The starting design was an 85-residue helical minibinder set against a PepSY domain-containing protein from Lachnospiraceae.

Target sequence: MKRNKKRYLTGVLLLILATFIYIEAQPYEVVSSSVFSSSDLTETRLYVIMNTLLPAEEASFAKNVISDYQKINGPRGKASYELRLYRTEVHYKLHIEYTVIVCDADGQVL

Starting binder sequence: PPLSEKEKEEIRDIIETIEDVIKLVEGLLKTALAIEKILEKAVKEEGTPETEMQLRMIKRIIRVVKAFIKTLKEIVEALEAMLAQ

Structure prediction before any mutation:
Amino acid sequence: MKRNKKRYLTGVLLLILATFIYIEAQPYEVVSSSVFSSSDLTETRLYVIMNTLLPAEEASFAKNVISDYQKINGPRGKASYELRLYRTEVHYKLHIEYTVIVCDADGQVL
Amino acid sequence: PPLSEKEKEEIRDIIETIEDVIKLVEGLLKTALAIEKILEKAVKEEGTPETEMQLRMIKRIIRVVKAFIKTLKEIVEALEAMLAQ
């Protein structure tokens, strides 16, 4: 293989790696939240950009998001969380949903 | 399907290039694992939101780097199997 072709292949492979690292280095982001309260239940919907292209550990991820949310906003009594997950910001803007997870306040999938 | 000798030589060159990239990226992985150890100690000694976020980030980067190396090694194996036909 000519030296230019070797450099080109090396460059493409490293660019792919750099792109994946860049996405994975971004922390997840809660881009929108909605709270719906009834007499005995608070339902919180979170729109979350995961910033991952790799297979996700969905239950573990959900626990982290809910824990971080409660640190900022305080725990609620009887509560449920609906997490609408998007892999990247592009997926969110294009309305390409990865999955929806409904959890209790402890992050247990319902 | 039979490969020409020119095609076999090109495949050998591709394998060599990929193996060079694997070696470079394995060095990157080693550095990332060393950083992870430093961050794990920092979180254990002083668990701030900042240090916990940094540890989460390096773990995610390590996952990407490992998956990339694994994928490249699988591609090399497939190319080597093509040469063995």

All structures and effects on binding described here came from computational prediction, not from laboratory measurement.

The binder laid two helices along a largely hydrophobic helix near the target's N-terminus. From binder helix 1, Asp13 and Asp20 made polar contacts with target Met1 and Lys6, while Thr17, Val21 and Val25 followed the target helix from Lys6 to Leu17. From helix 2, Met57, Ile61, Val64, Phe68 and Leu72 covered the target from Leu13 to Ala25. Binder Arg56, Arg60 and Arg63 reached acidic side chains and backbone groups on the target.

Each step made one or more swaps in the reference, meaning the best design up to that point.

## Step 1: I61F

The binder with I61F was predicted to underperform the reference. In helix 2, Phe61 rested on target Ile21 as isoleucine had, but binder Met57 lost target Ala25 and binder Arg56 lost its salt bridge to target Asp68. The larger ring may have unsettled its neighbours without finding a new partner.

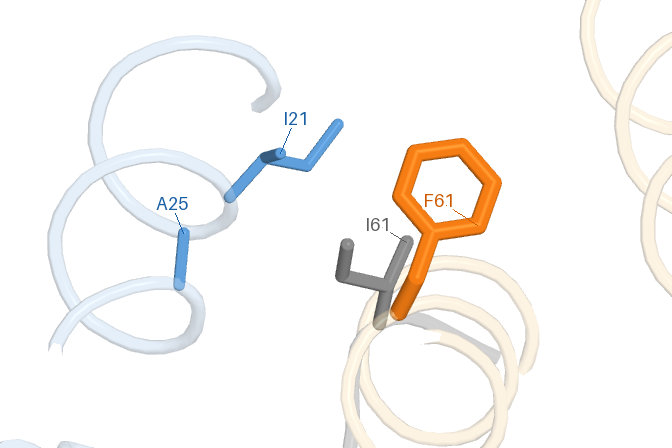
I61F beside target Ile21 and Ala25, with the old side chain gray, the new one orange and the target's residues blue. Throughout, dashed lines are the polar contacts of just the one model drawn; the text follows the consensus of the predictions, so the two can differ.

## Step 2: L24I and E52T

The predicted verdict on L24I with E52T was a neutral change. Binder Leu24 in helix 1 and Glu52 in helix 2 had only grazed target Leu14 and Lys71, respectively, and neither replacement held a lasting contact. Binder Leu72 also slipped off target Leu13, apparently at little cost.

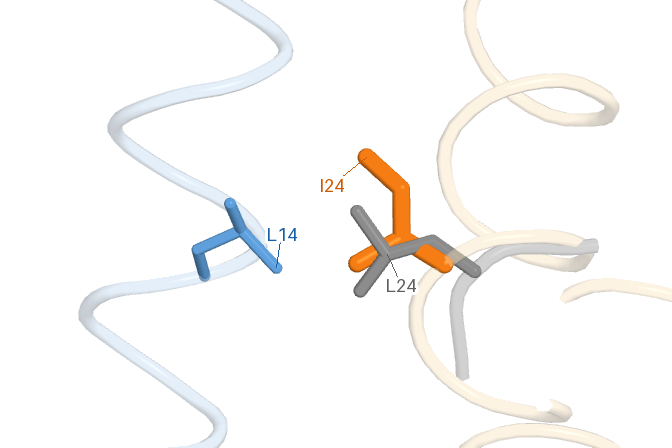
L24I beside target Leu14.

## Step 3: R56H and F68L

When the binder carried R56H and F68L, its predicted affinity fell steeply. Binder Arg56 had formed a salt bridge with target Asp68, and Phe68 had covered target Leu13 and Leu17. The variant could not be placed reliably on the target, so the loss of the charge, the ring or both could have been responsible.

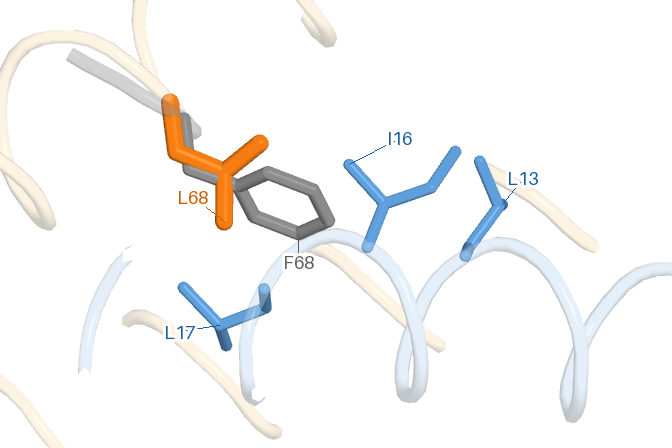
F68L with target Leu13, Ile16 and Leu17, the variant laid onto the earlier design's pose.

## Step 4: F68Y

Our calculations indicated that F68Y was roughly neutral toward complex formation. Binder Tyr68 stayed against target Leu17 and exchanged packing on target Leu13 for a hydrogen bond to its backbone, while binder Leu72 lost that same leucine. Retaining a six-membered aromatic ring probably preserved most of the fit.

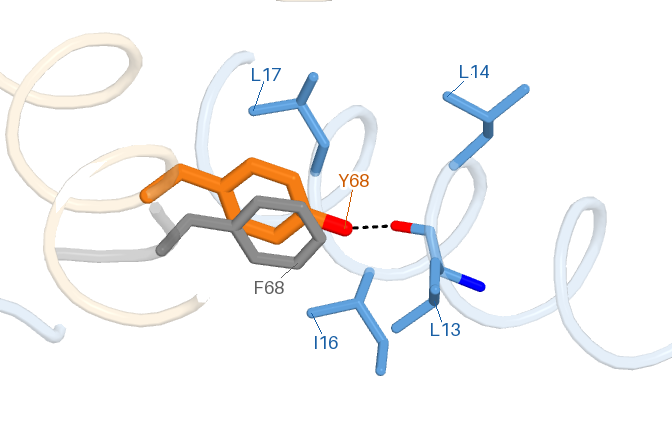
F68Y among target Leu13, Leu14, Ile16 and Leu17.

## Step 5: D13I and E52D

For the variant with D13I and E52D, the computed affinity held about steady. Binder Ile13 gave up aspartate's hydrogen bond to the backbone of target Met1 and leaned on target Lys2 and Lys6, while binder Asp52 had no stable partner. Binder Glu9 and Glu10 gained salt bridges to target Lys2 and Lys5, but binder Asp20 lost its bridge to Lys6. The gains and losses seemingly cancelled.

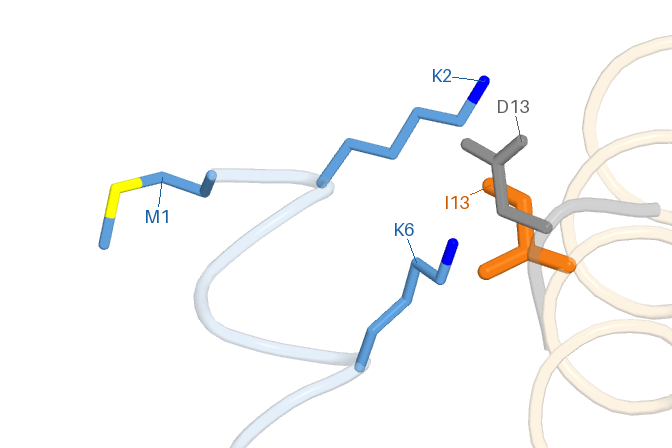
D13I beside target Met1, Lys2 and Lys6.

## Step 6: V64A

The binder bearing V64A was predicted to engage the target more tightly than the reference did. In helix 2, Ala64 kept valine's contacts with target Phe20 and Glu24 but no longer reached Leu54. Binder Val65 and Ala67 now met target Ile21 and Phe20, and binder Glu16 paired with target Lys6.

The smaller side chain plausibly let the helices settle closer, outweighing losses that included the salt bridge from binder Arg56 to target Asp68. V64A was carried forward in the new reference.

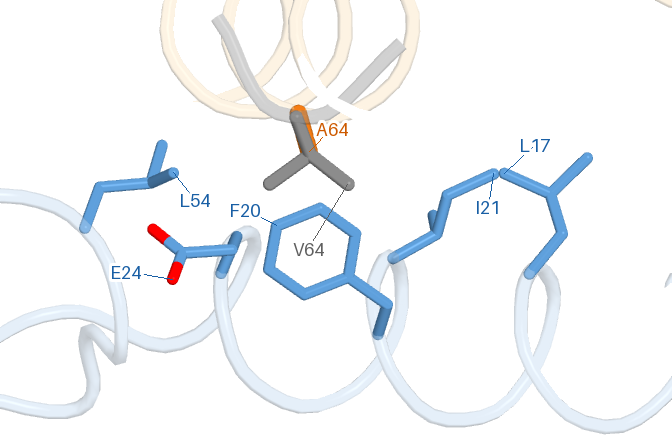
V64A among target Leu17, Phe20, Ile21, Glu24 and Leu54.

## Step 7: F68H

The binder with F68H fell far short of the reference in the predictions. Where Phe68 had packed against target Leu13 and Leu17, histidine touched Ile16 and Leu17 and hydrogen-bonded to the Leu13 backbone. Binder Glu16 also lost target Lys6. A smaller, more polar ring probably suited this greasy patch poorly, even with a hydrogen bond.

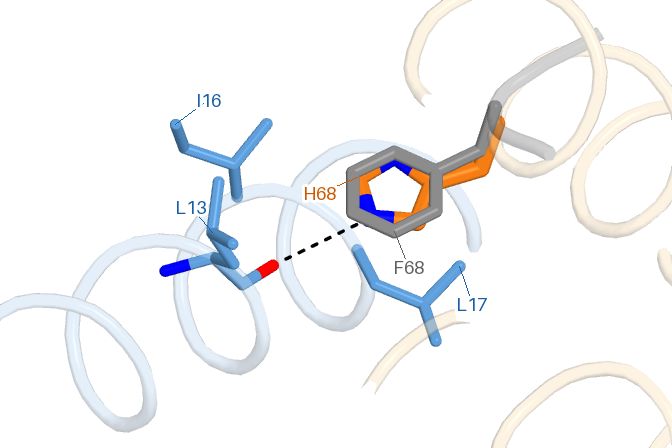
F68H beside target Leu13, Ile16 and Leu17.

## Step 8: F68L and L72Y

In sum, F68L with L72Y was a large predicted setback. Binder Leu68 left target Leu13 and lay against Ile16, Leu17 and Phe20, while binder Ala67 lost Phe20. Binder Tyr72 packed against target Leu13, which Leu72 had only brushed, and hydrogen-bonded to its backbone. These contacts did not explain so large a drop, and neither swap could be singled out.

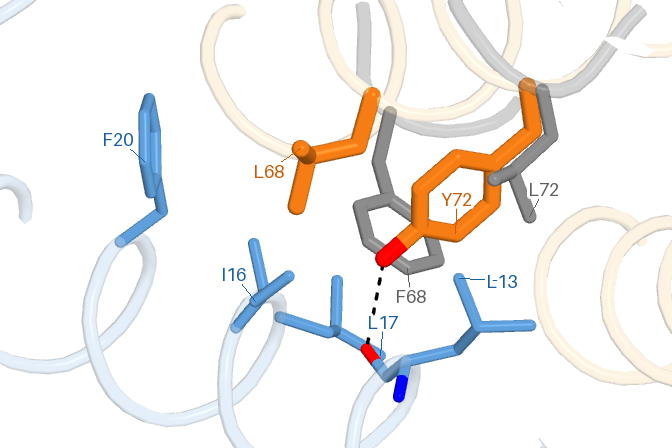
F68L and L72Y with target Leu13, Ile16, Leu17 and Phe20.

## Step 9: V25W and A67I

With V25W and A67I in the binder, its expected affinity dropped sharply. Binder Val25 had sat on target Leu17, and Ala67 against target Phe20 and Leu54. No dependable arrangement of the complex emerged. Both swaps added bulk where small residues already reached the target, so crowding at either site was a plausible cause.

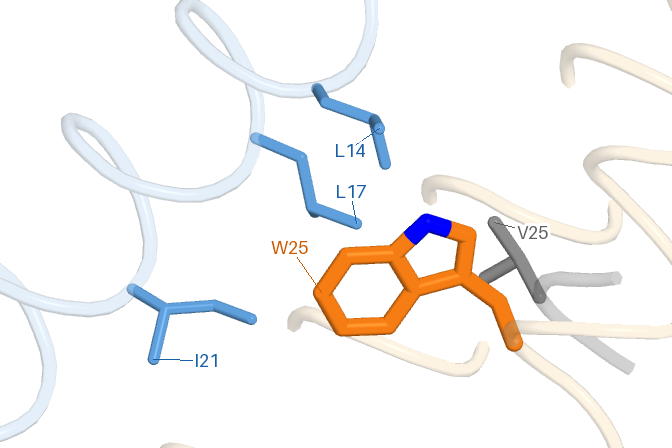
V25W beside target Leu14, Leu17 and Ile21.

## Step 10: I14M and A64Y

Our calculations indicated that I14M with A64Y strongly disfavored complex formation. Binder Ile14 had only skimmed target Leu9, whereas Ala64 had nestled against target Phe20 and Glu24. The variant's position on the target was uncertain. The earlier gain from shrinking residue 64 made tyrosine the likelier culprit, although it was not tested alone.

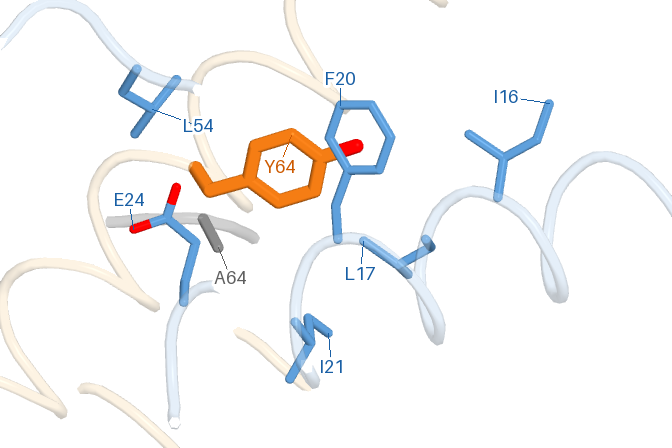
A64Y among target Ile16, Leu17, Phe20, Ile21, Glu24 and Leu54.

## Step 11: M57T and F68L

For the variant with M57T and F68L, the modelled affinity declined greatly. Binder Thr57 scarcely reached target Ala25, on which methionine had rested, and binder Leu68 kept target Leu17 but traded Leu13 for Ile21. Binder Val25 and Ile61 lost target Leu17 and Ile21, suggesting a wider disturbance. F68L had now featured in three severe losses, though always with another swap.

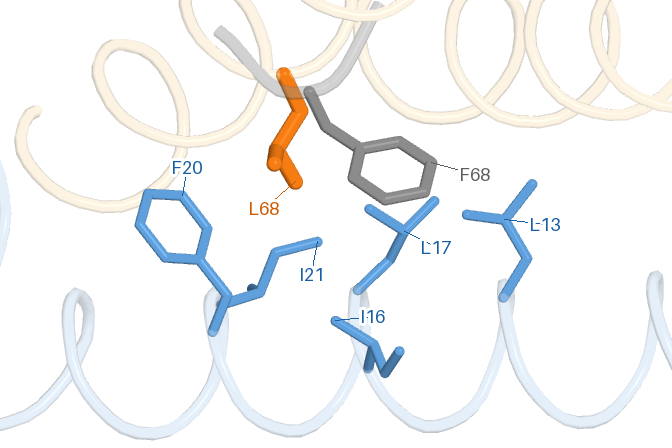
F68L among target Leu13, Ile16, Leu17, Phe20 and Ile21.

## Step 12: F68Y

The binder bearing F68Y, this time alongside Ala64, was predicted to engage the target about as tightly as the reference. Tyr68 again hydrogen-bonded to the backbone of target Leu13, and it lay against Leu17 and Phe20. Histidine had bonded to the same backbone and fared far worse, which pointed to the larger hydrophobic ring as the useful feature.

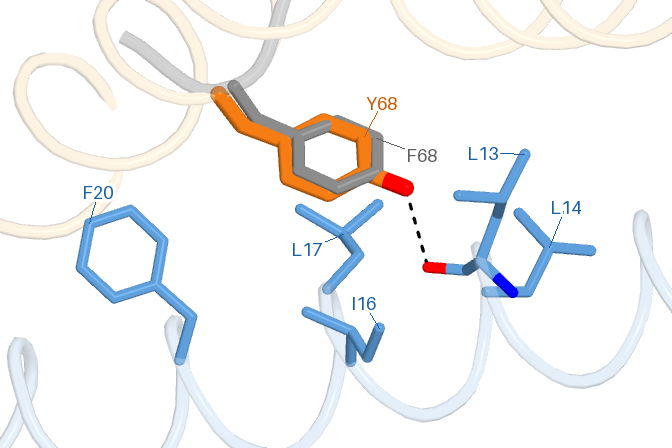
F68Y among target Leu13, Leu14, Ile16, Leu17 and Phe20.

## Step 13: E9V

The binder with E9V roughly matched the reference in predicted binding. Glu9, early in binder helix 1, had made only glancing contact with target Lys2, and valine found no regular partner. The position appeared too peripheral for its charge to matter much.

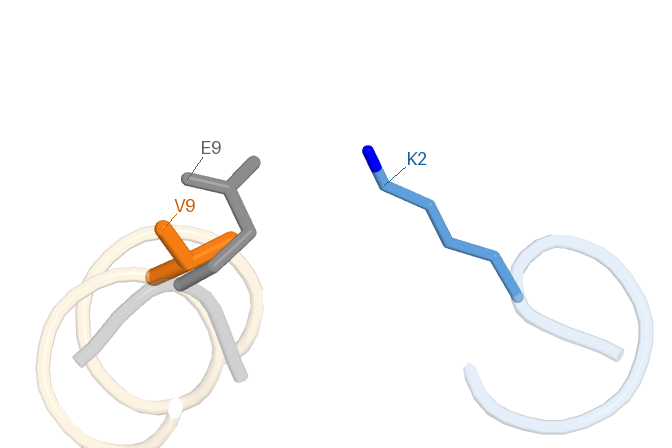
E9V beside target Lys2.

## Step 14: V25I

The computed result for V25I was a neutral change. Binder Ile25 rested on target Leu17 just as valine had, while binder Phe68 shifted from target Leu13 to Ile16. The site seemed to accommodate an extra carbon without profiting from it.

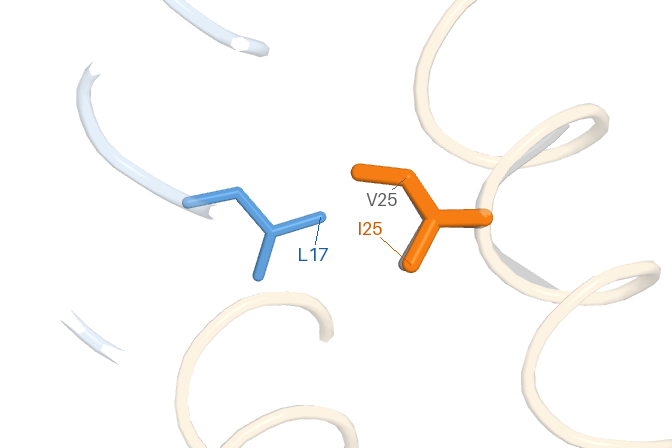
V25I beside target Leu17.

## Step 15: T17V and M53E

When the binder carried T17V and M53E, its predicted affinity rose. In helix 1, Thr17 had packed against target Leu9, and valine extended this to Lys6 and Thr10. Nearby, binder Asp13 gained a salt bridge to target Lys6, and binder Ile14 met target Met1. In helix 2, Glu53 lightly touched target Pro27 where methionine had had no steady partner. Binder Arg60 moved from target Glu24 toward Ala25, which binder Met57 left.

Replacing threonine's hydroxyl with a methyl may have suited the nonpolar surface around target Leu9, but neither swap was isolated. Both were carried forward with V64A in the new reference.

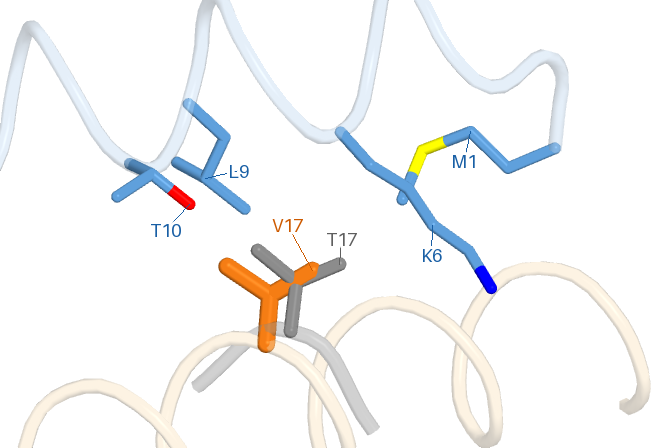
T17V among target Met1, Lys6, Leu9 and Thr10.

## Step 16: I61V

Our calculations indicated that I61V made little difference to complex formation. Binder Val61 retained isoleucine's contacts with target Ile21 and Ala25. Together with I61F, this suggested that the site accepted slight trimming more readily than aromatic bulk.

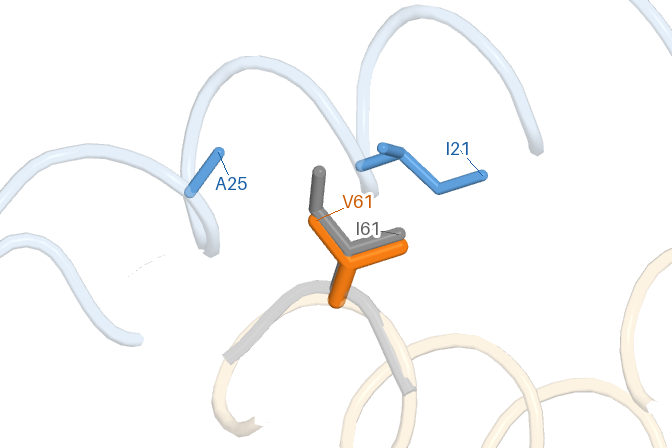
I61V beside target Ile21 and Ala25.

## Step 17: V17S and R60F

For the variant with V17S and R60F, the predicted affinity declined severely. Binder Val17 had covered target Lys6, Leu9 and Thr10, while Arg60 had hydrogen-bonded to the backbone of target Ala25 and stretched along Gln26 and Pro27. The variant gave no trustworthy binding geometry. Serine offered less nonpolar surface and phenylalanine's side chain could not donate a hydrogen bond, so either might have contributed.

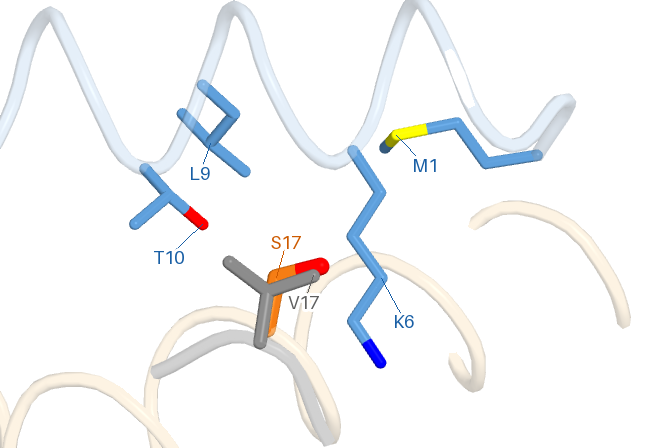
V17S among target Met1, Lys6, Leu9 and Thr10.

## Step 18: I14L

The binder bearing I14L was expected to hold the target about as tightly as the reference did. Binder Ile14 had packed against target Met1 and Leu9, whereas leucine only brushed them. That packing apparently contributed little, and the swap was not kept.

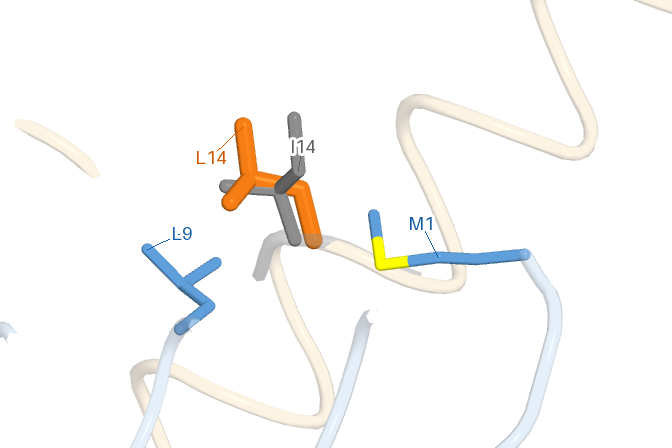
I14L beside target Met1 and Leu9.

## The resulting design

The best design overall carried T17V, M53E and V64A, and was predicted to bind far better than the starting design.

Final binder sequence: PPLSEKEKEEIRDIIEVIEDVIKLVEGLLKTALAIEKILEKAVKEEGTPETEEQLRMIKRIIRAVKAFIKTLKEIVEALEAMLAQ

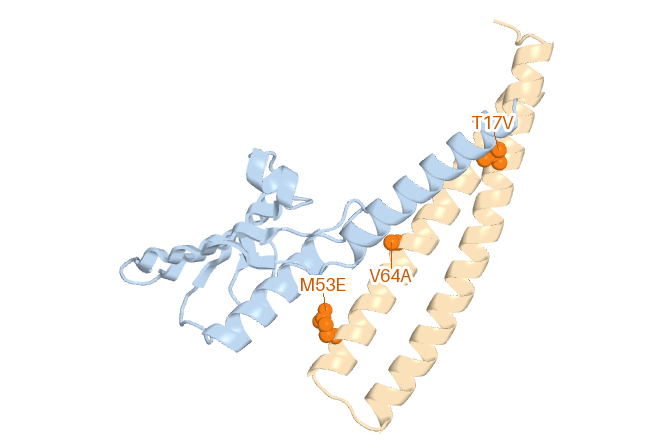
The whole final complex, with the target pale blue, the binder pale orange and the side chains that differ from the start as orange spheres.

## What the target wanted

The predictions favored a close-fitting nonpolar face along the target helix from Leu9 to Ala25. At its centre, they preferred alanine at binder position 64, opposite target Phe20 and Glu24, and phenylalanine or tyrosine at binder position 68, over target Leu17. Valine or isoleucine served at binder positions 25 and 61, and binder Val17 was favored in combination with Glu53. Polar contacts framed this face: binder Asp13 and Glu16 paired with target Lys6, and binder Arg60 and Arg63 hydrogen-bonded to the backbone of target Ala25 and Pro55.

The predictions argued against histidine at binder position 68 and phenylalanine at 61. Paired swaps gave less certain warnings against leucine at 68, bulky residues at 25, 64 and 67, and serine at 17 together with the loss of Arg60. The swaps tried at binder positions 9, 13, 24 and 52 left predicted binding about where it was.